Mutating a minibinder against a four-helix bundle protein

The target, a four-helix bundle protein or possibly one domain of it, had this sequence: MKSFRDLNIWKNAIKLVKLIYEITQTFPNSEIYGLTSQIRRAAVSVPSNIAEGHIRRHTAEFKQFLFIALGSLAELETQITISNELGYVNKDSKETVIQTIVVLSKQIRSLISKLTPNPQPLTPKI

The starting binder, 94 residues long, had this sequence: GLSLDEKVEKMMKKFKKAANKVIEEFKEKGEDLSDKDVKFRLILILFRIFMSLLSDVMDELEEEYGDDEDELDDLFDELQDKADEKFSDFLDKI

Modelled complex:
């Protein structure tokens, strides 16, 4: 792969950002600097960390940024759940976001596993 | 087990059946699919169905290939590429 733009995880993360921005357009104005800002930041962090990790030359750095992206997905799931509990997001929108997060998380975890060689017991007894 | 092409084909048959049922329900309620807000709501539901079915195939692949991390990741990429093309083709027709 020659660019992070060719990664399906990056493309899916961009789709997730677009979905979050559409859903949050109807959030109350009182949330502009609260939940709306926080959920959008978490969403944008996902493709941003995927891209930054991919540009780094070392596999260990790429994995580190992929774990950060997973953390942002967990944060986003929490925020969309809170949004639904507060009545800002209907059930269909929440479920669509969660299904997107599930697929993207599986893809990111699979890539992390691919980048992690099978561990060999290299720890000698002390 | 089924080849990846067979899994995608089976998945897309399920998707098209479920998607067409939703589209018929919109039409029966008199929803105007040329209305931007109606169209968005329809696509959101269809995208949810697609992602749910995609996740089911990923679970099958993980069960069958979970011990081979390189092959599983490659299969996830290939699955996404094949399924996305078919989903896009379906959306272009509605």

The site on the target was helical and came from two stretches of the chain, N8 to I23 and D92 to K114. It was largely polar, with acidic E22, D92 and E95 toward one end, K106 and K114 toward the other, and hydrophobic side chains such as V103 and L111 among them. Helix 2 of the binder ran along the target from D92 to K106, while helix 3 covered K106 to K114 and reached across to N8, N12 and K15.

All structures and binding effects described here were computed, not observed in experiments. Each candidate was made from, and compared with, the best design up to that point, called the parent.

1. F40L, in binder helix 2, was predicted to be harmful. F40 had rested against target E22, whereas leucine hardly reached it, and binder L44 also lost its contact with target S93. The smaller side chain probably left this end of the interface less well filled, and the starting design remained the parent.

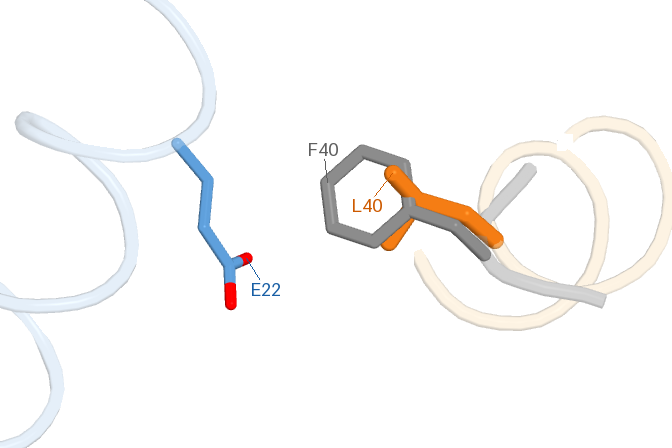
F40L beside target E22, with the old side chain in gray, the new one in orange and target residues in blue. Each close-up shows one of several predicted models, with close polar atoms joined by dashes; some don't hold up in repeat predictions, and the text doesn't count them.

2. L44I, also in helix 2, ranked higher. Leucine had lain against target S93 and T96. Isoleucine kept S93, added D92 and made a hydrogen bond to T96 through its own backbone. Moving the branch closer to the main chain may have let the helix settle more closely on this surface. The candidate became the parent.

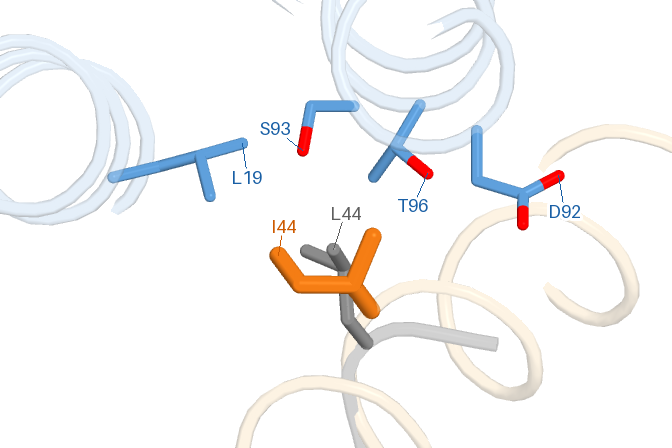
L44I with target L19, D92, S93 and T96.

3. The combination of F47L and R48L in helix 2 with L72Y in helix 3 was predicted to be severely damaging. In the parent, F47 contacted target T96, R48 lay along E95 and T96, and L72 just grazed S110. The candidate could not be placed reliably on the target, so there were no new contacts to read and no way to single out one mutation. None was kept.

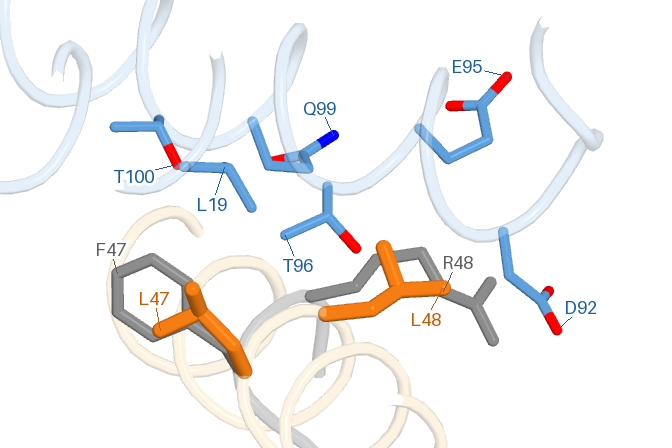
R48L and F47L near target L19, D92, E95, T96, Q99 and T100.

4. D73T, in helix 3, was predicted to be harmless. Aspartate had formed a salt bridge with target K114. Threonine still touched that lysine but hydrogen-bonded to the side chain and backbone of target S110 instead. These bonds may have offset the lost charge pair, but with no net gain the parent stayed.

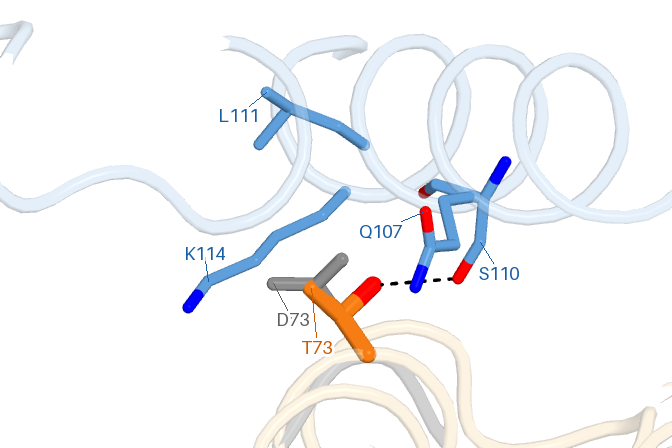
D73T with target Q107, S110, L111 and K114.

5. F47K was expected to enhance affinity. Both phenylalanine and lysine lay against target T96, so the contacts did not explain the gain. One possibility is that lysine offered enough hydrocarbon for packing while its charge better suited a region containing acidic target residues. K47 was carried forward alongside I44.

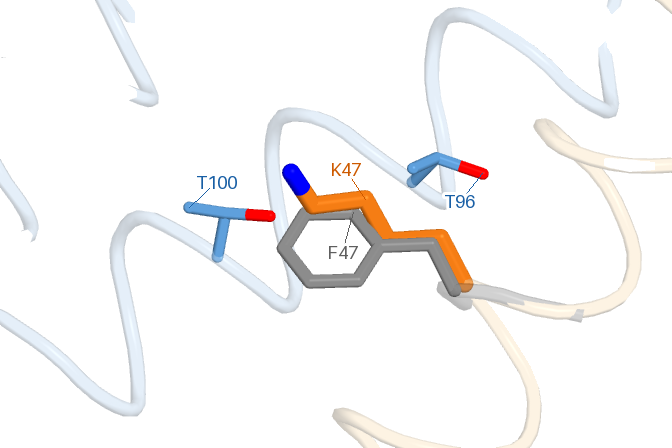
F47K with target T96 and T100.

6. M51W, L54V and M58Y, all in helix 2, together ranked far lower. The original residues surrounded target V103, with M51 also touching Q99 and T100, and M58 touching K106. No dependable binding geometry emerged for the candidate. Bulky rings in place of flexible methionines, along with a shorter residue at 54, plausibly spoiled the fit, though their effects were not separated. The parent was retained.

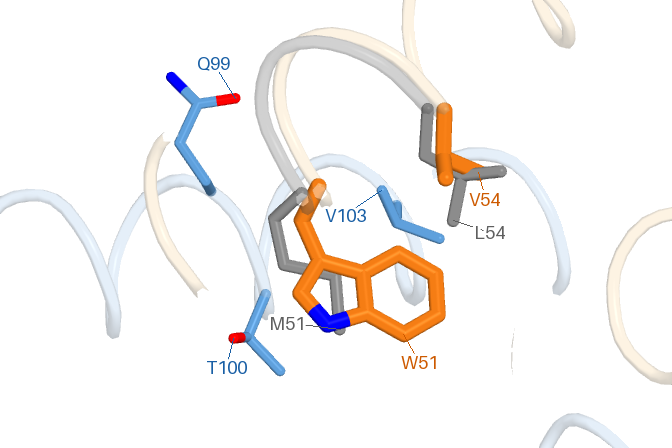
M51W and L54V near target Q99, T100 and V103.

7. L72F was predicted to reduce affinity. Leucine had only brushed target S110, and phenylalanine made fuller contact with it, so the contacts alone did not account for the loss. A large ring may have been awkward to accommodate at this spot in helix 3. Leucine was kept.

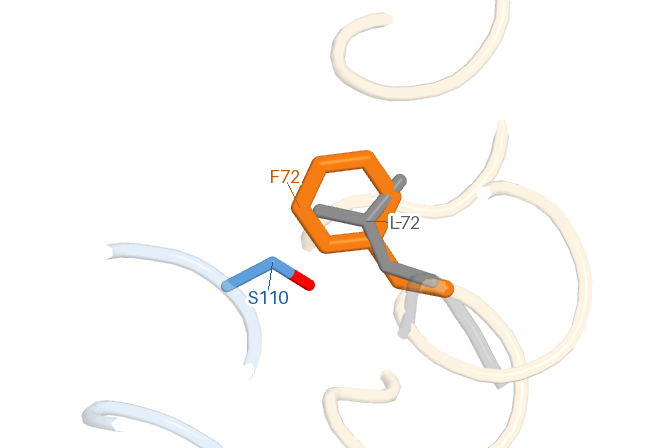
L72F beside target S110.

8. I45K, in helix 2, left the ranking essentially unchanged. Isoleucine had contacted target D92, and lysine preserved that contact while adding a salt bridge. Charge pairs exposed to water often gain little, because both partners are already well solvated, and that may have applied here. The mutation was not adopted.

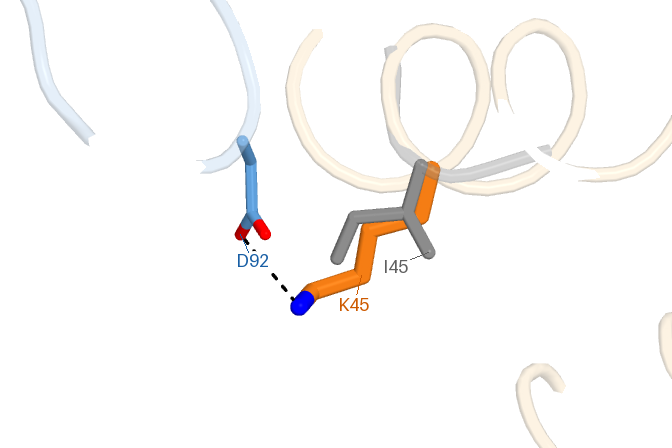
I45K beside target D92.

9. M51Q, L54W and L72F in combination were predicted to be very harmful. M51 and L54 had covered target V103, and L72 had sat at the edge of S110, but the candidate's placement was too uncertain to assign contacts. L72F had already been unfavorable alone, and a polar residue and a bulky ring beside V103 may have compounded the problem. The parent stood.

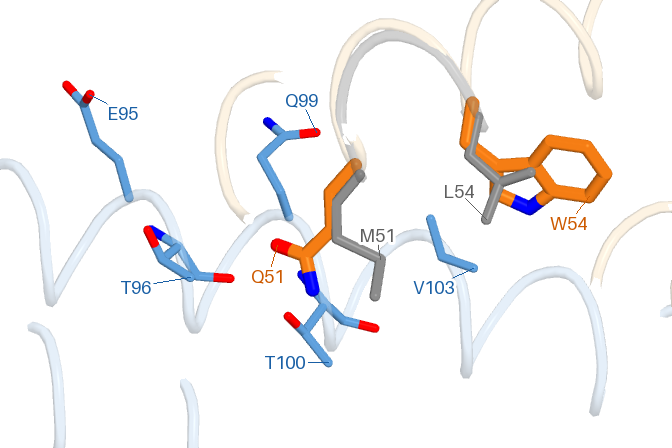
M51Q and L54W, with the variant laid onto the earlier design's pose, near target E95, T96, Q99, T100 and V103.

10. M58D was expected to reduce affinity sharply. Methionine had lain across target V103 and K106, and with aspartate the model no longer found a convincing bound arrangement. As a lone mutation, this gave direct evidence that position 58 mattered. A short, charged side chain presumably could not replace the hydrophobic cover over V103, even with a target lysine nearby. M58 was retained.

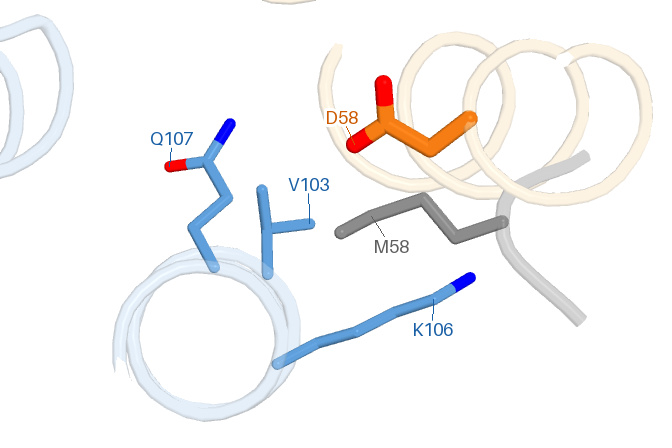
M58D near target V103, K106 and Q107.

11. E69P, D73F and Q80T, all in helix 3, were together predicted to be advantageous. Proline touched target S113, as glutamate had. F73 gave up the aspartate's hydrogen bond to S110 and salt bridge with K114, and instead lay against S110, L111 and K114. T80 lost glutamine's contacts with target N12 but kept the hydrogen bond to Q107 and nestled against that residue.

Elsewhere, binder K47, F76 and D77 gained packing with target L19, Q107 and N8, respectively, while binder D81 lost its hydrogen bond to N8. Broader packing may have outweighed the lost polar bonds, although no single mutation could be credited. All three entered the new parent.

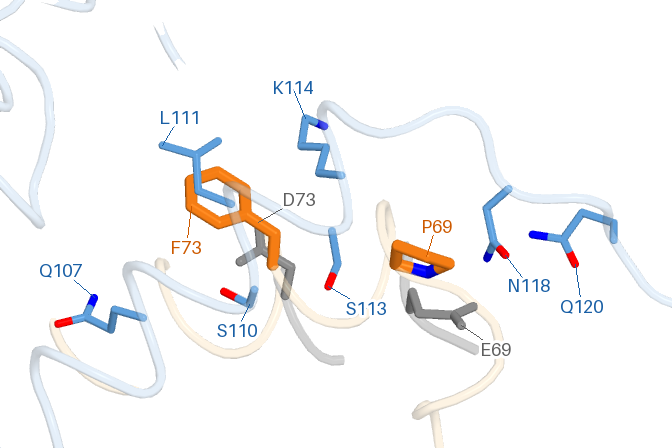
D73F and E69P with target Q107, S110, L111, S113 and K114.

12. F40Y, F73H and D84E were tolerated as a group, ranking about level with the parent. Y40 kept the contact with target E22 and added a hydrogen bond. H73 covered the same residues as phenylalanine while hydrogen-bonding to S110 and the backbone of L111, and E84 in helix 3 preserved the salt bridge with target K15.

Binder M58 gained target Q107 and D81 regained N8, but I44, K47 and F76 lost their respective contacts with S93, L19 and Q107. Gains and losses seemed to balance, and the parent was unchanged.

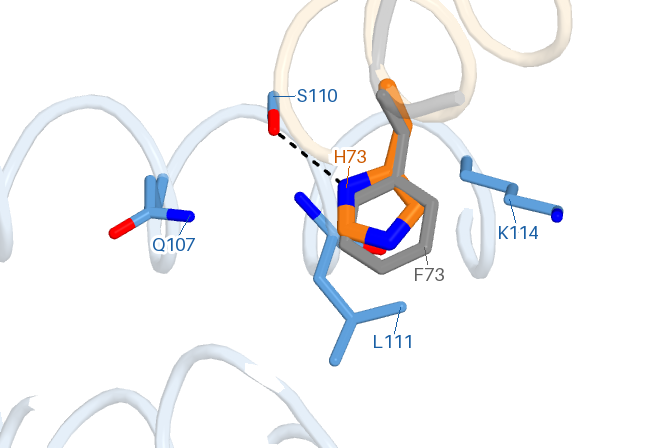
F73H with target Q107, S110, L111 and K114.

13. R48T, M51L and F73D together were far inferior by the score. R48 had formed salt bridges with target D92 and E95, which threonine exchanged for hydrogen bonds to T96. L51 touched the same target residues as methionine. D73 restored the salt bridge with K114 and hydrogen-bonded to S110 and the L111 backbone, but lacked the ring's broad packing.

Binder I44 shifted its packing from target S93 to T96, K47 and F76 lost L19 and Q107, and D81 regained N8. The added polar bonds evidently did not compensate for what was lost, but the cause could not be assigned to one position. The candidate was dropped.

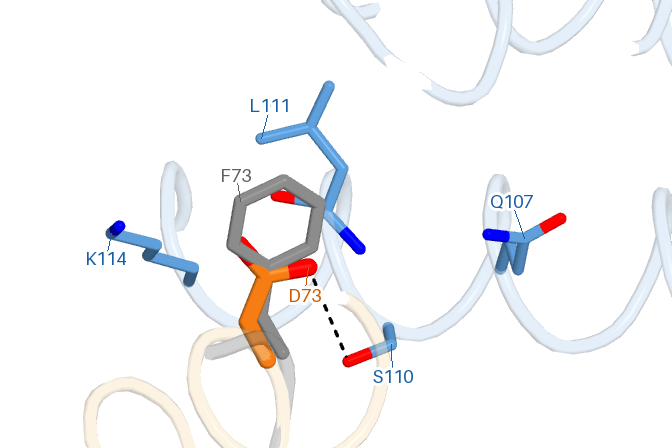
F73D with target Q107, S110, L111 and K114.

14. The candidate carrying M58I, D68S and F73Y ranked lower. I58 still contacted target V103 and K106, and Y73 still covered S110, L111 and K114. Position 68, in a binder loop, had no lasting contact with the target in either form. The contacts therefore offered no explanation, and none of these mutations went forward.

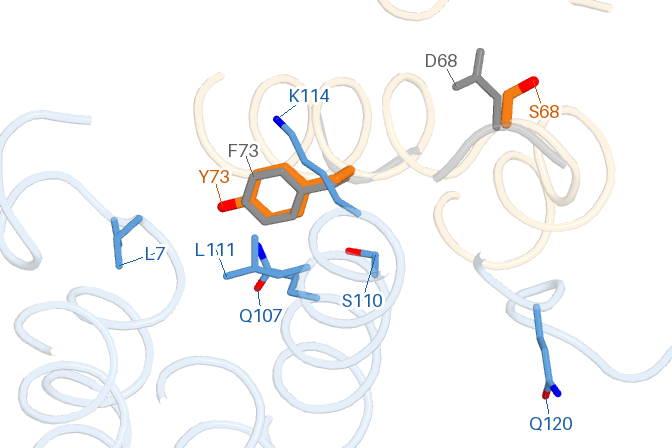
F73Y and D68S with target L7, Q107, S110, L111, K114 and Q120.

15. D70Q, in helix 3, was predicted to be harmless but no more than that. Aspartate had scarcely reached target K114, while the longer glutamine rested against it. Binder S55 meanwhile lost a hydrogen bond to target K106, perhaps cancelling any benefit. The parent was kept.

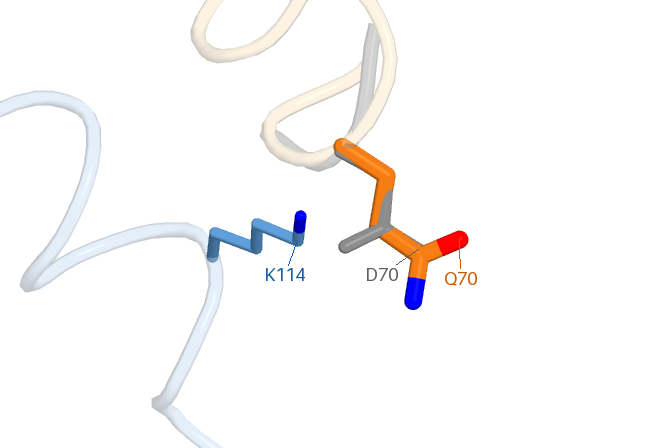
D70Q beside target K114.

16. I44P, L54G and F76L were jointly predicted to be highly damaging. P44 kept the backbone hydrogen bond to target T96 but lost isoleucine's packing with I23, D92 and S93. G54 no longer held contact with V103, and L76 only skimmed K106, Q107 and S110, which phenylalanine had covered.

Binder T80 and D81 gained contacts with target N8, but F40 lost E22, K47 lost L19, and R48 lost its salt bridge with E95. Packing had thinned along both helices, and proline and glycine probably destabilized helix 2 as well. The set was discarded.

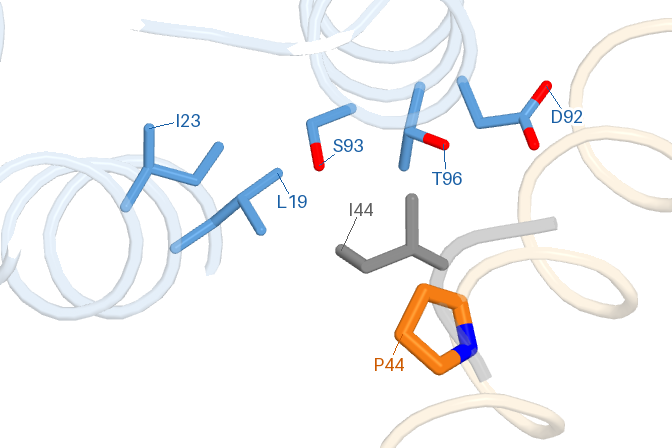
I44P with target L19, I23, D92, S93 and T96.

17. R48S made no appreciable difference to predicted affinity. Serine touched only target T96, giving up arginine's salt bridges with D92 and E95, and binder K47 lost its contact with L19. Like I45K, this suggested that charge pairing with the acidic patch contributed little overall. R48 stayed in the parent.

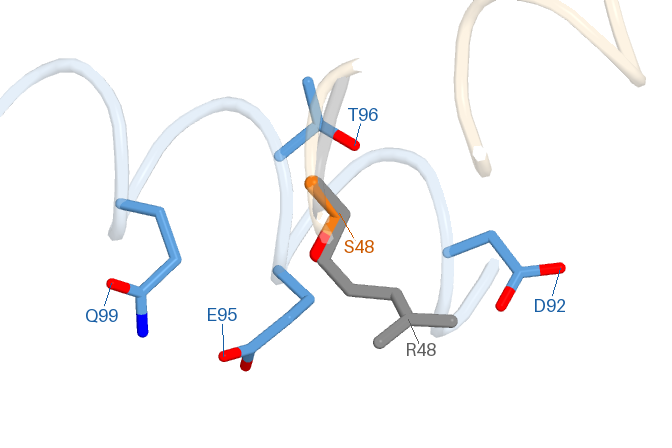
R48S with target D92, E95, T96 and Q99.

18. D70W, D74Y and F76E, all in helix 3, ranked much lower as a set. W70 made fuller contact with target K114 than aspartate had, but Y74 lost the salt bridge to that lysine and found no stable replacement. E76 hydrogen-bonded to target S110 in place of the ring's packing across K106, Q107 and S110. Either loss could have contributed, and the parent was retained.

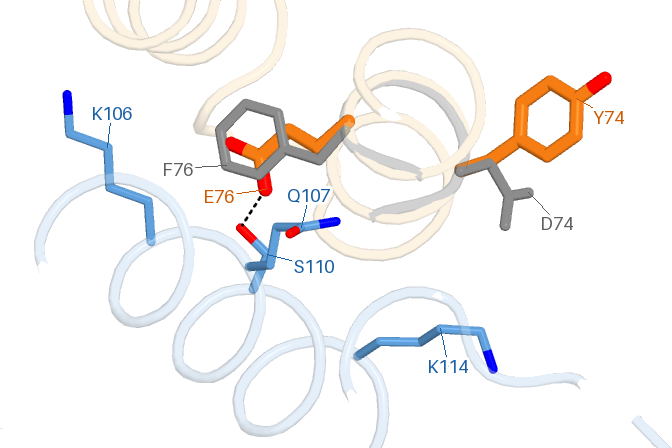
F76E and D74Y with target K106, Q107, S110 and K114.

19. P69G was predicted to be tolerated, with no gain over the parent. Proline had rested on target S113, which glycine barely reached. That contact thus appeared dispensable, suggesting that the advantage of candidate 11 did not depend on proline itself. P69 remained.

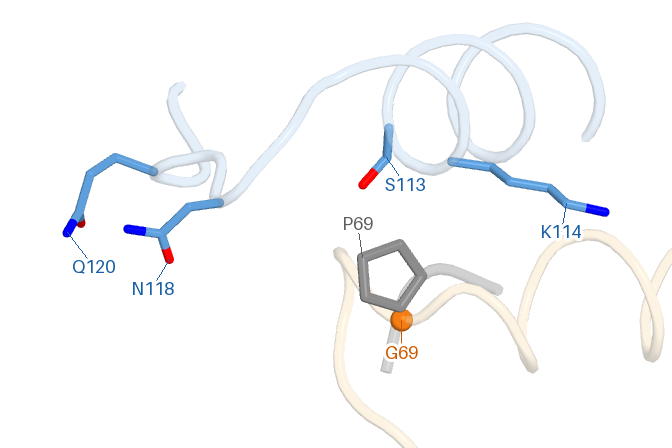
P69G with target S113, K114, N118 and Q120.

The best design overall was candidate 11, which carried L44I, F47K, E69P, D73F and Q80T. It ranked far higher than the starting binder, and its interface was predicted with confidence.

Its sequence was: GLSLDEKVEKMMKKFKKAANKVIEEFKEKGEDLSDKDVKFRLIIILKRIFMSLLSDVMDELEEEYGDDPDELFDLFDELTDKADEKFSDFLDKI

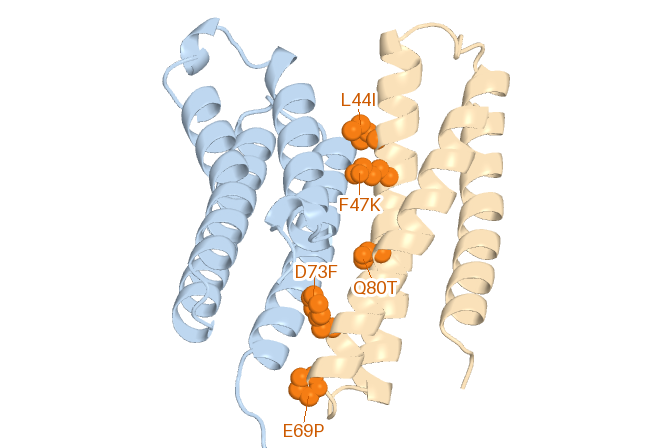
The whole final complex, with the target in pale blue, the binder in pale orange and the side chains that differ from the start as orange spheres.

The predictions favored a binder that covered the hydrophobic parts of this polar site with well-fitted side chains. In helix 2, that meant M51, L54 and M58 around target V103. The evidence was clearest at 58, since 51 and 54 were only changed in combinations. Further along the helix, the models preferred an aromatic ring at 40 against target E22, isoleucine at 44 against I23, D92 and S93, and lysine at 47 beside L19 and T96.

In helix 3, the favored arrangement placed F76 over target K106, Q107 and S110, F73 over S110, L111 and K114, and T80 against Q107, although their individual contributions were not isolated. Histidine at 73 was tolerated in one combination. Acidic binder residues at 59, 74 and 84 paired with target K106, K114 and K15, but were never tested alone. Positions 45, 48, 69 and 70 each accepted a single substitution with little predicted effect.

The predictions argued against aspartate at 58, leucine at 40 and phenylalanine at 72. Less directly, they disfavored bulky rings around target V103, proline or glycine within helix 2, and giving up the ring at 76. An extra salt bridge or hydrogen bond was not in itself enough to raise predicted affinity.